Interviewer: A binder must cover a target's greasy side chains without leaving nearby charges stripped of water and unpaired. Here a nanobody faces that problem on a DUF3572 domain-containing protein from Bauldia.

The target is: MHRRDSSKPAKILDREAAEAVAVAALSFLVSRPEDLSRFFALTGLAIDMIRQTATEPGFLGGVLDFYLGDDRLLTDFAADAGMPPENVAVARHMLDPHGWQA

The starting nanobody is: QVQLQESGGGLVQPGGSLRLSCAASGFTFRDNAMYWVRQAPEKGLEWVSTILPRSGTAYYKESVKGRFTVSRDNAKNTLYLQMNSLKPEDAAQYYCATVQWSPGFRRRPYRGQGTQVTVSS

This is the structural model for those sequences.
């Protein structure tokens, strides 16, 4: 049974919670062939590289960046996960607060 | 080449308002999420707001909710931040930002030169 707390999504309080959001987003993405294909085309990744790349610094933040650039995908994930889409934005910045340095 | 140009900063008294603008070029503005981030002296960059590319749905840092409003005009490739009820803690250099993707899962964050917001006590 997939556990979902649709009534009161947990607030993103630390990096570990933000990583959990990103992992859920990745899992949701791989269940959507068209969106996954677009992710591969955009990032230059192949399916067999994800396991290797998933340990790279910034990978999870990058997954969330992909979501934040795609209104439909973001909305669908948030609904499926029982969380407000805002949590994705918070999680993204919790994972990489310095990602905007030039 | 991605270019982001912020404007509209200045000096304001506590409780005052400012409207920042960000002119964007060199990428497909309507297809990209846009962000406002800020940096106070001797502090790191702080996320302020995100606005989604097509819906215009906006998300805010908790401390600015209800006071700041981000918006975008996709026809003019321009991002805005309306800041009301300004507080001394809002004083910072404000940047608009976006992310571009390169092959090999390379994220390229971009931000402009920023515009200074000063709130005098």

Designer: Every structure and binding outcome here comes from a prediction model, with nothing measured. Numbering runs sequentially along each chain, not by an antibody scheme. Each variant is made from the parent sequence, the best design so far.

Interviewer: The binder's Thr57, in CDR2, has no steady target contact. In which direction does T57R push binding?

Designer: Downward, by prediction. The variant has no reliable placement on the target, and the contacts don't explain why.

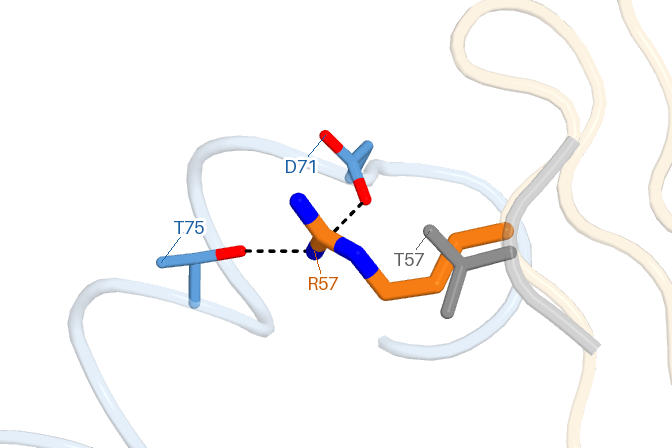
T57R near target Asp71 and Thr75, with the old side chain gray, the new one orange and target residues blue. Throughout, dashed lines are the polar contacts of just the one model drawn; some don't hold up in repeat predictions, and the text doesn't count them.

Interviewer: Nearby, binder Tyr59 rests against the target's Pro85, Glu86 and Ala89. Would Y59N be a stronger or a weaker candidate?

Designer: Weaker, the model suggests, with no dependable binding arrangement. Asparagine is probably too small to replace the ring's packing surface.

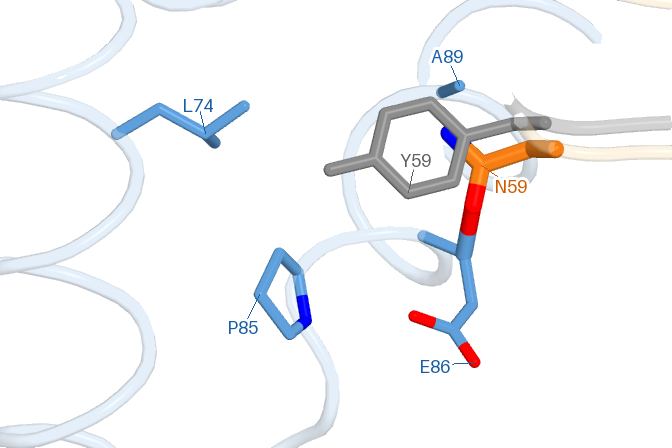
Y59N beside target Leu74, Pro85, Glu86 and Ala89.

Interviewer: Pro103 in CDR3 only grazes target Thr43. Is P103R an upgrade or a downgrade?

Designer: A predicted upgrade, so it enters the parent sequence. Arginine also just brushes Thr43, but binder Trp101 gains contact with target Phe66. Removing proline's backbone constraint may let the loop settle better.

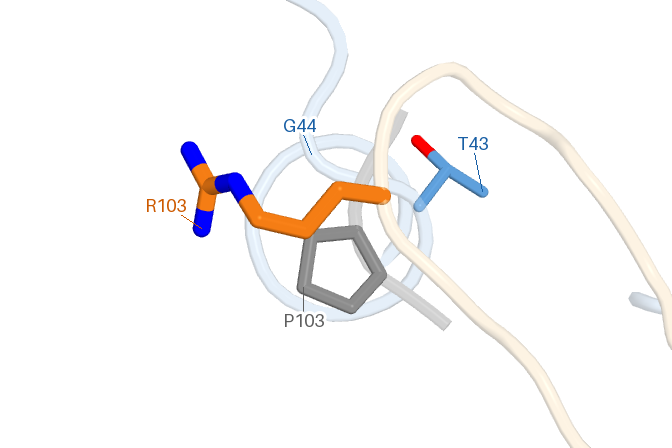
P103R beside target Thr43 and Gly44.

Interviewer: Binder Tyr59 now touches target Leu74 as well as Pro85, Glu86 and Ala89. What would you expect from Y59R?

Designer: Expect much weaker binding. The model cannot place this variant with confidence. A flexible, charged side chain seems a poor substitute for a ring on this largely nonpolar patch, even with Glu86 nearby.

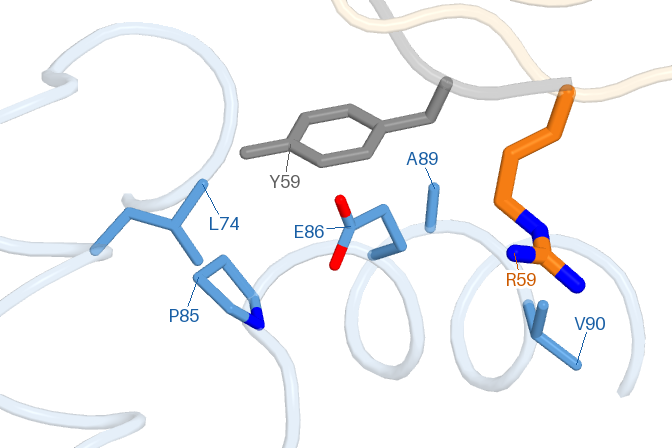
Y59R with target Leu74, Pro85, Glu86, Ala89 and Val90.

Interviewer: Tyr35 in CDR1 lies against the target's His93 and Trp100. Good or bad for binding: Y35P?

Designer: Very bad, as modelled, and no convincing complex emerges. Proline removes both the aromatic ring and its hydroxyl, and may also distort the backbone.

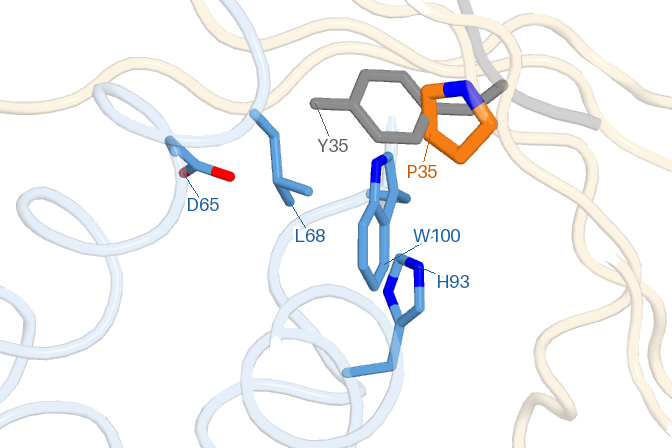
Y35P with target Asp65, Leu68, His93 and Trp100.

Interviewer: Y35F removes just the hydroxyl from that ring beside target His93 and Trp100. Would it compromise the binder's hold?

Designer: Yes, severely, according to the prediction. The pose becomes uncertain, which suggests that a ring is insufficient here without a polar group.

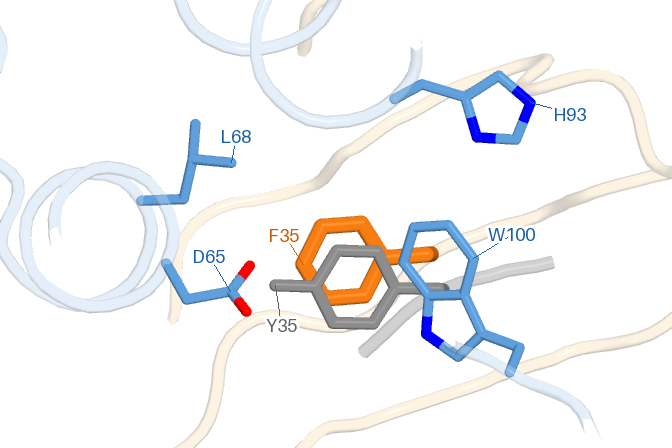
Y35F near target Asp65, Leu68, His93 and Trp100.

Interviewer: Arg106 in CDR3 has no consistent partner on the target. Which way does R106F push binding?

Designer: Upward in the model, and it joins P103R in the parent sequence. The new ring nestles among target Phe39, Thr43, Leu45, Phe59 and Gly62. Binder Phe105 gives up target Leu45, and binder Tyr59 loses target Ala89, but burying phenylalanine in this hydrophobic patch probably outweighs both losses.

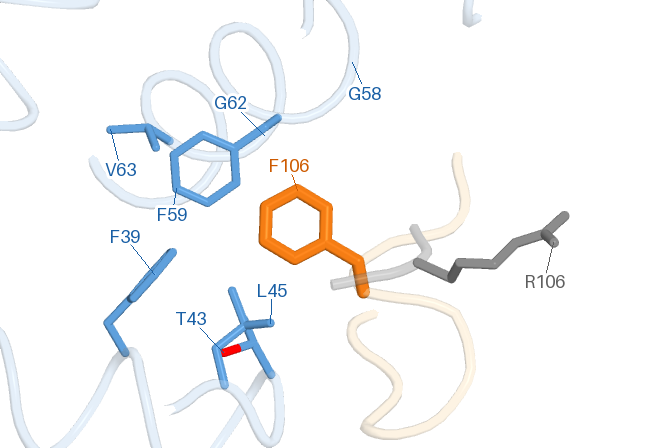
R106F among target Phe39, Thr43, Leu45, Phe59 and Gly62.

Interviewer: Binder Tyr35 now meets target Leu68 along with His93 and Trp100. Is Y35I an upgrade or a downgrade?

Designer: A large predicted downgrade, with no trustworthy pose. Branched, nonpolar isoleucine presumably replaces neither the flat face nor the polar tip of tyrosine.

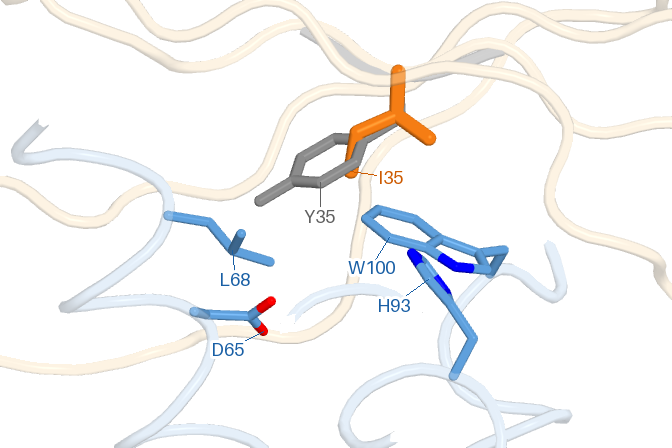
Y35I laid onto the earlier design's pose, with target Asp65, Leu68, His93 and Trp100.

Interviewer: What would you expect from Y35H, starting from those same contacts?

Designer: Expect roughly unchanged binding, so the parent sequence keeps tyrosine. Histidine retains only the packing against target Trp100. Since it succeeds as a substitute where phenylalanine fails, the position seems to want a ring that can also hydrogen bond.

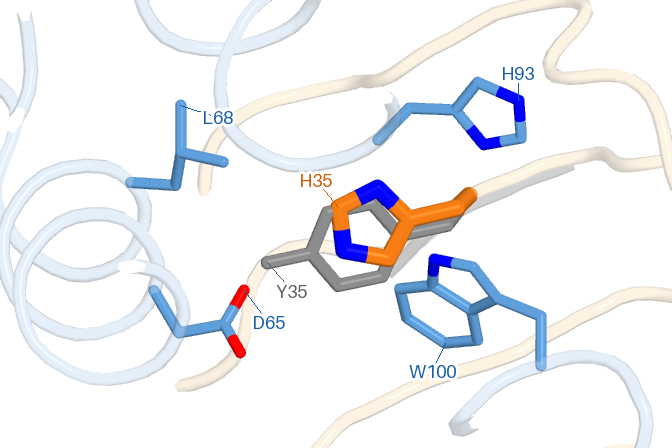
Y35H beside target Asp65, Leu68, His93 and Trp100.

Interviewer: Arg107 in CDR3 touches target Gly62 and forms salt bridges with Asp65 and Asp96, close to the target's like-charged Arg92. Good or bad: R107K?

Designer: Very bad for predicted binding. Lysine keeps the Asp65 bridge but loses Asp96. Elsewhere, binder Phe106 loses target Leu45 and Phe59, and binder Tyr35 loses target Leu68, although the contacts given up with R106F return. Arginine's broad guanidinium group can probably span both carboxylates in a way that lysine's amine cannot.

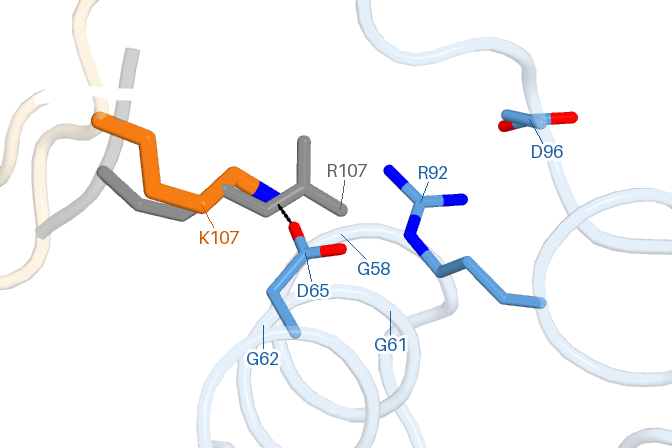
R107K with target Gly62, Asp65, Arg92 and Asp96.

Interviewer: Ala33 in CDR1 lightly brushes target Leu68 and Gly69. Would A33R compromise the hold?

Designer: Yes, the predicted loss is large, and the binder finds no clear position. There may simply be no room for arginine.

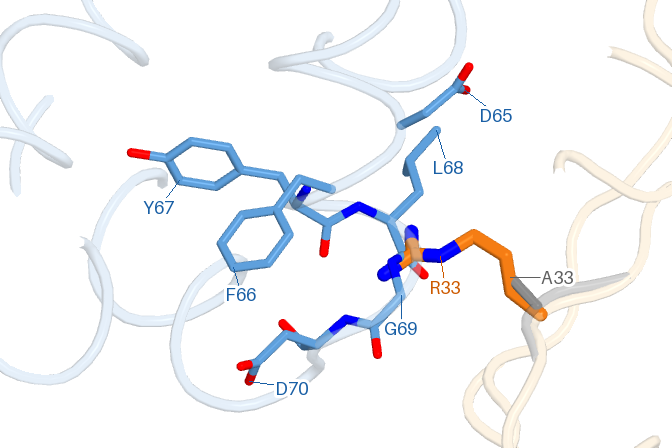
A33R laid onto the earlier design's pose, near target Asp65, Leu68, Gly69 and Asp70.

Interviewer: Pro53 in CDR2 sits against target Gly69. In which direction does P53V push binding?

Designer: Sharply downward, as computed. Valine still touches Gly69, yet binder Phe106 loses target Leu45 and Phe59. Proline's rigidity may help seat the whole binder, though the local contacts don't explain the drop.

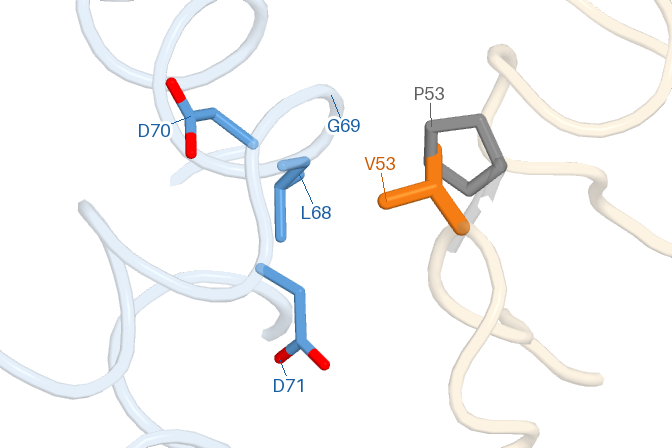
P53V beside target Leu68, Gly69, Asp70 and Asp71.

Interviewer: Val99 in CDR3 contacts target Asp65 and Trp100. Would V99G be a stronger or a weaker candidate?

Designer: Far weaker, the prediction says, with no settled pose. Glycine probably leaves a cavity and loosens the base of the loop.

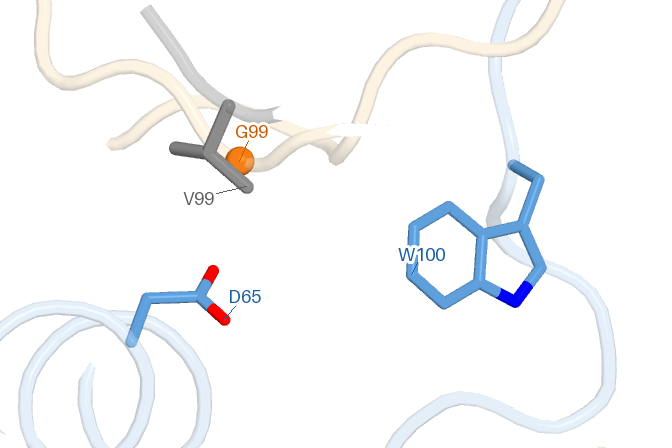
V99G with target Asp65 and Trp100.

Interviewer: Pro109 in CDR3 leans on target Gly99 and Trp100. Is P109K an upgrade or a downgrade?

Designer: A large predicted upgrade, and the parent sequence takes it on. Lysine keeps those contacts and adds a salt bridge to target Asp96, a hydrogen bond to the backbone of target His98, and a backbone-to-backbone hydrogen bond with target Gln101. These likely outweigh having target Arg92 nearby. Unlike proline, lysine also has a backbone NH to donate, so the gain may go beyond charge.

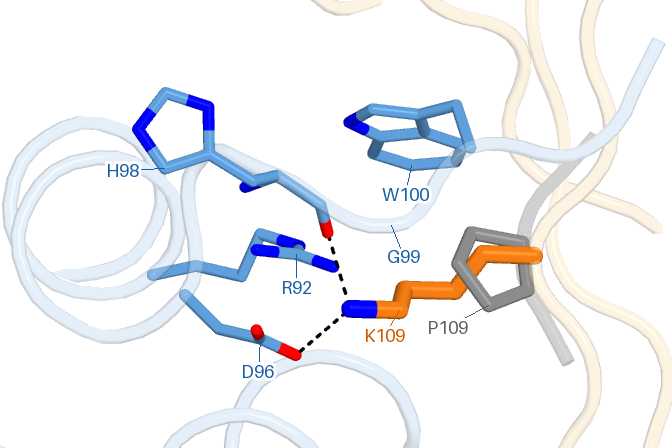
P109K with target Arg92, Asp96, His98, Gly99 and Trp100.

Interviewer: Binder Phe106 sits among target Phe39, Thr43, Leu45, Phe59 and Gly62. What would you expect from F106N?

Designer: Expect much weaker binding. Asparagine makes no lasting contact, and binder Tyr35 loses target Leu68. Binder Phe105 picks up target Leu45 and Phe59, and binder Gly104 hydrogen bonds to the backbone of target Thr43, but this apparently cannot repay the loss of the buried ring.

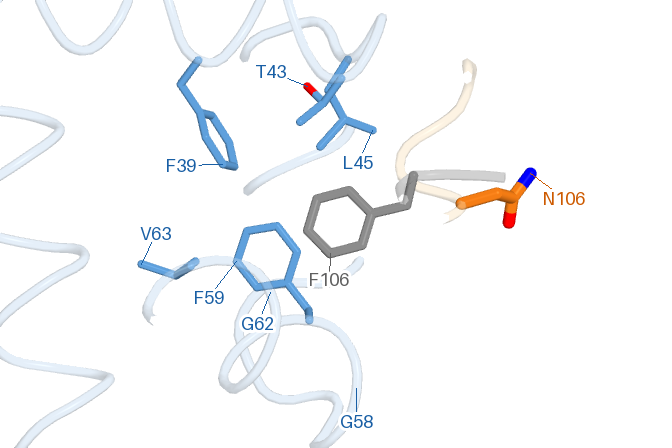
F106N near target Phe39, Thr43, Leu45, Phe59 and Gly62.

Interviewer: With Lys109 present, binder Arg107 still bridges target Asp65 and Asp96, and also hydrogen bonds to the backbone of target Gly58. Good or bad in this setting: R107K?

Designer: Very bad again in the model, this time without a reliable pose. Lys109's own bridge to Asp96 does not seem to make arginine's shape dispensable.

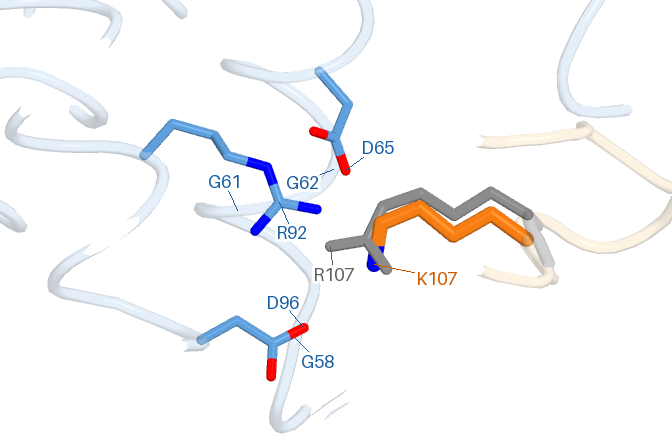
R107K beside target Gly58, Gly62, Asp65, Arg92 and Asp96.

Interviewer: Binder Lys109 pairs with target Asp96 and contacts the target loop from His98 to Gln101. Would K109E compromise the hold?

Designer: Yes, it is predicted to weaken it. Glutamate gains a salt bridge with target Arg92 but sits near the negative Asp65 and Asp96. The loop contacts disappear, and binder Tyr35 loses target Leu68. On balance, this region appears to prefer a positive partner.

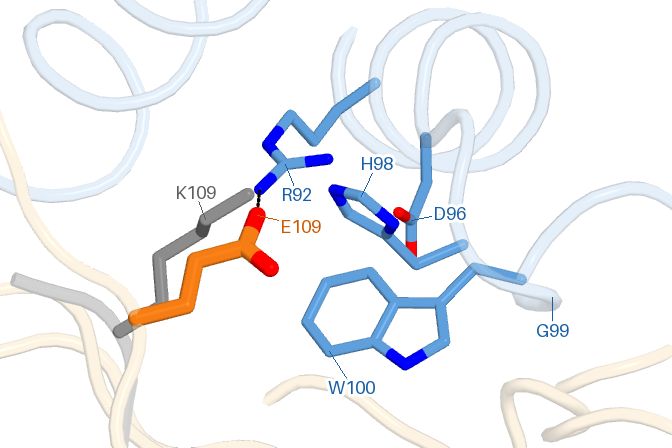
K109E with target Arg92, Asp96, His98, Gly99 and Trp100.

Interviewer: Binder Tyr35 now hydrogen bonds to target Asp65 while touching Leu68, His93 and Trp100. In which direction does Y35G move the binder's hold?

Designer: Steeply downward, by prediction, leaving no well-defined complex. Glycine offers neither packing nor a polar side chain, which fits the apparent need for a polar ring.

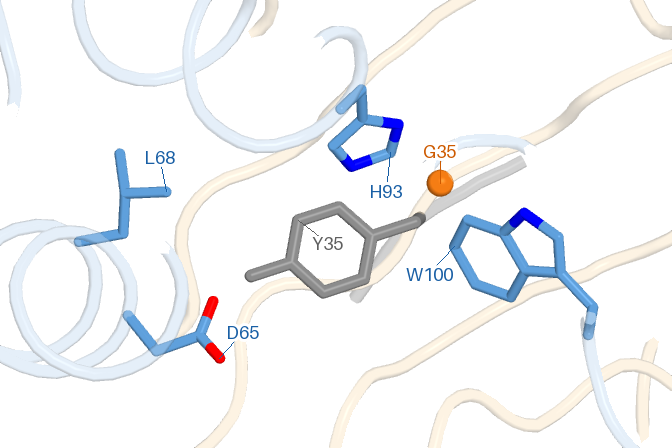
Y35G near target Asp65, Leu68, His93 and Trp100.

Interviewer: Which design comes out best overall?

Designer: P103R+R106F+P109K, which is predicted to bind far better than the start and has a confidently modelled interface.

Its sequence is: QVQLQESGGGLVQPGGSLRLSCAASGFTFRDNAMYWVRQAPEKGLEWVSTILPRSGTAYYKESVKGRFTVSRDNAKNTLYLQMNSLKPEDAAQYYCATVQWSRGFFRRKYRGQGTQVTVSS

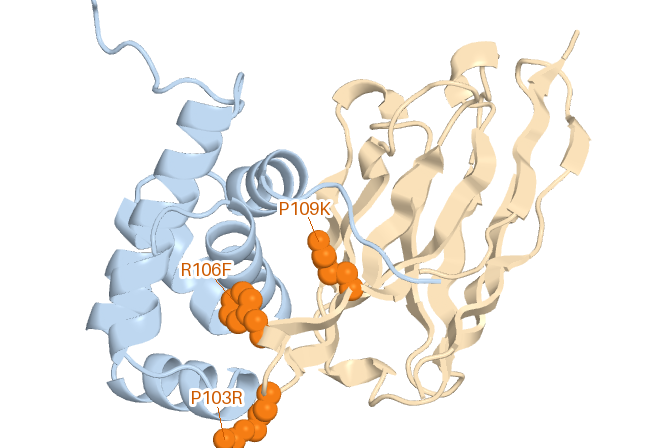
The whole final complex, with the target pale blue, the binder pale orange and the P103R+R106F+P109K side chains as orange spheres.

Interviewer: So what does this target want from a binder?

Designer: The predictions favor a CDR3 that combines hydrophobic packing with well-placed positive charge. Binder Phe106 covers the patch around target Phe39 and Phe59, Arg107 spans target Asp65 and Asp96, and Lys109 engages Asp96 and the adjoining loop. Arginine is preferred to proline at binder position 103, perhaps through loop shape.

Elsewhere on the binder, they favor a polar ring at 35, either tyrosine or histidine, and valine at 99, both against target Trp100. They also favor keeping the binder's Tyr59, Pro53 and small Ala33. They argue against arginine at 33, 57 or 59, a negative charge at 109, and shrinking the side chains that pack. Even conservative-looking mutations, Y35F and R107K, carry large predicted costs.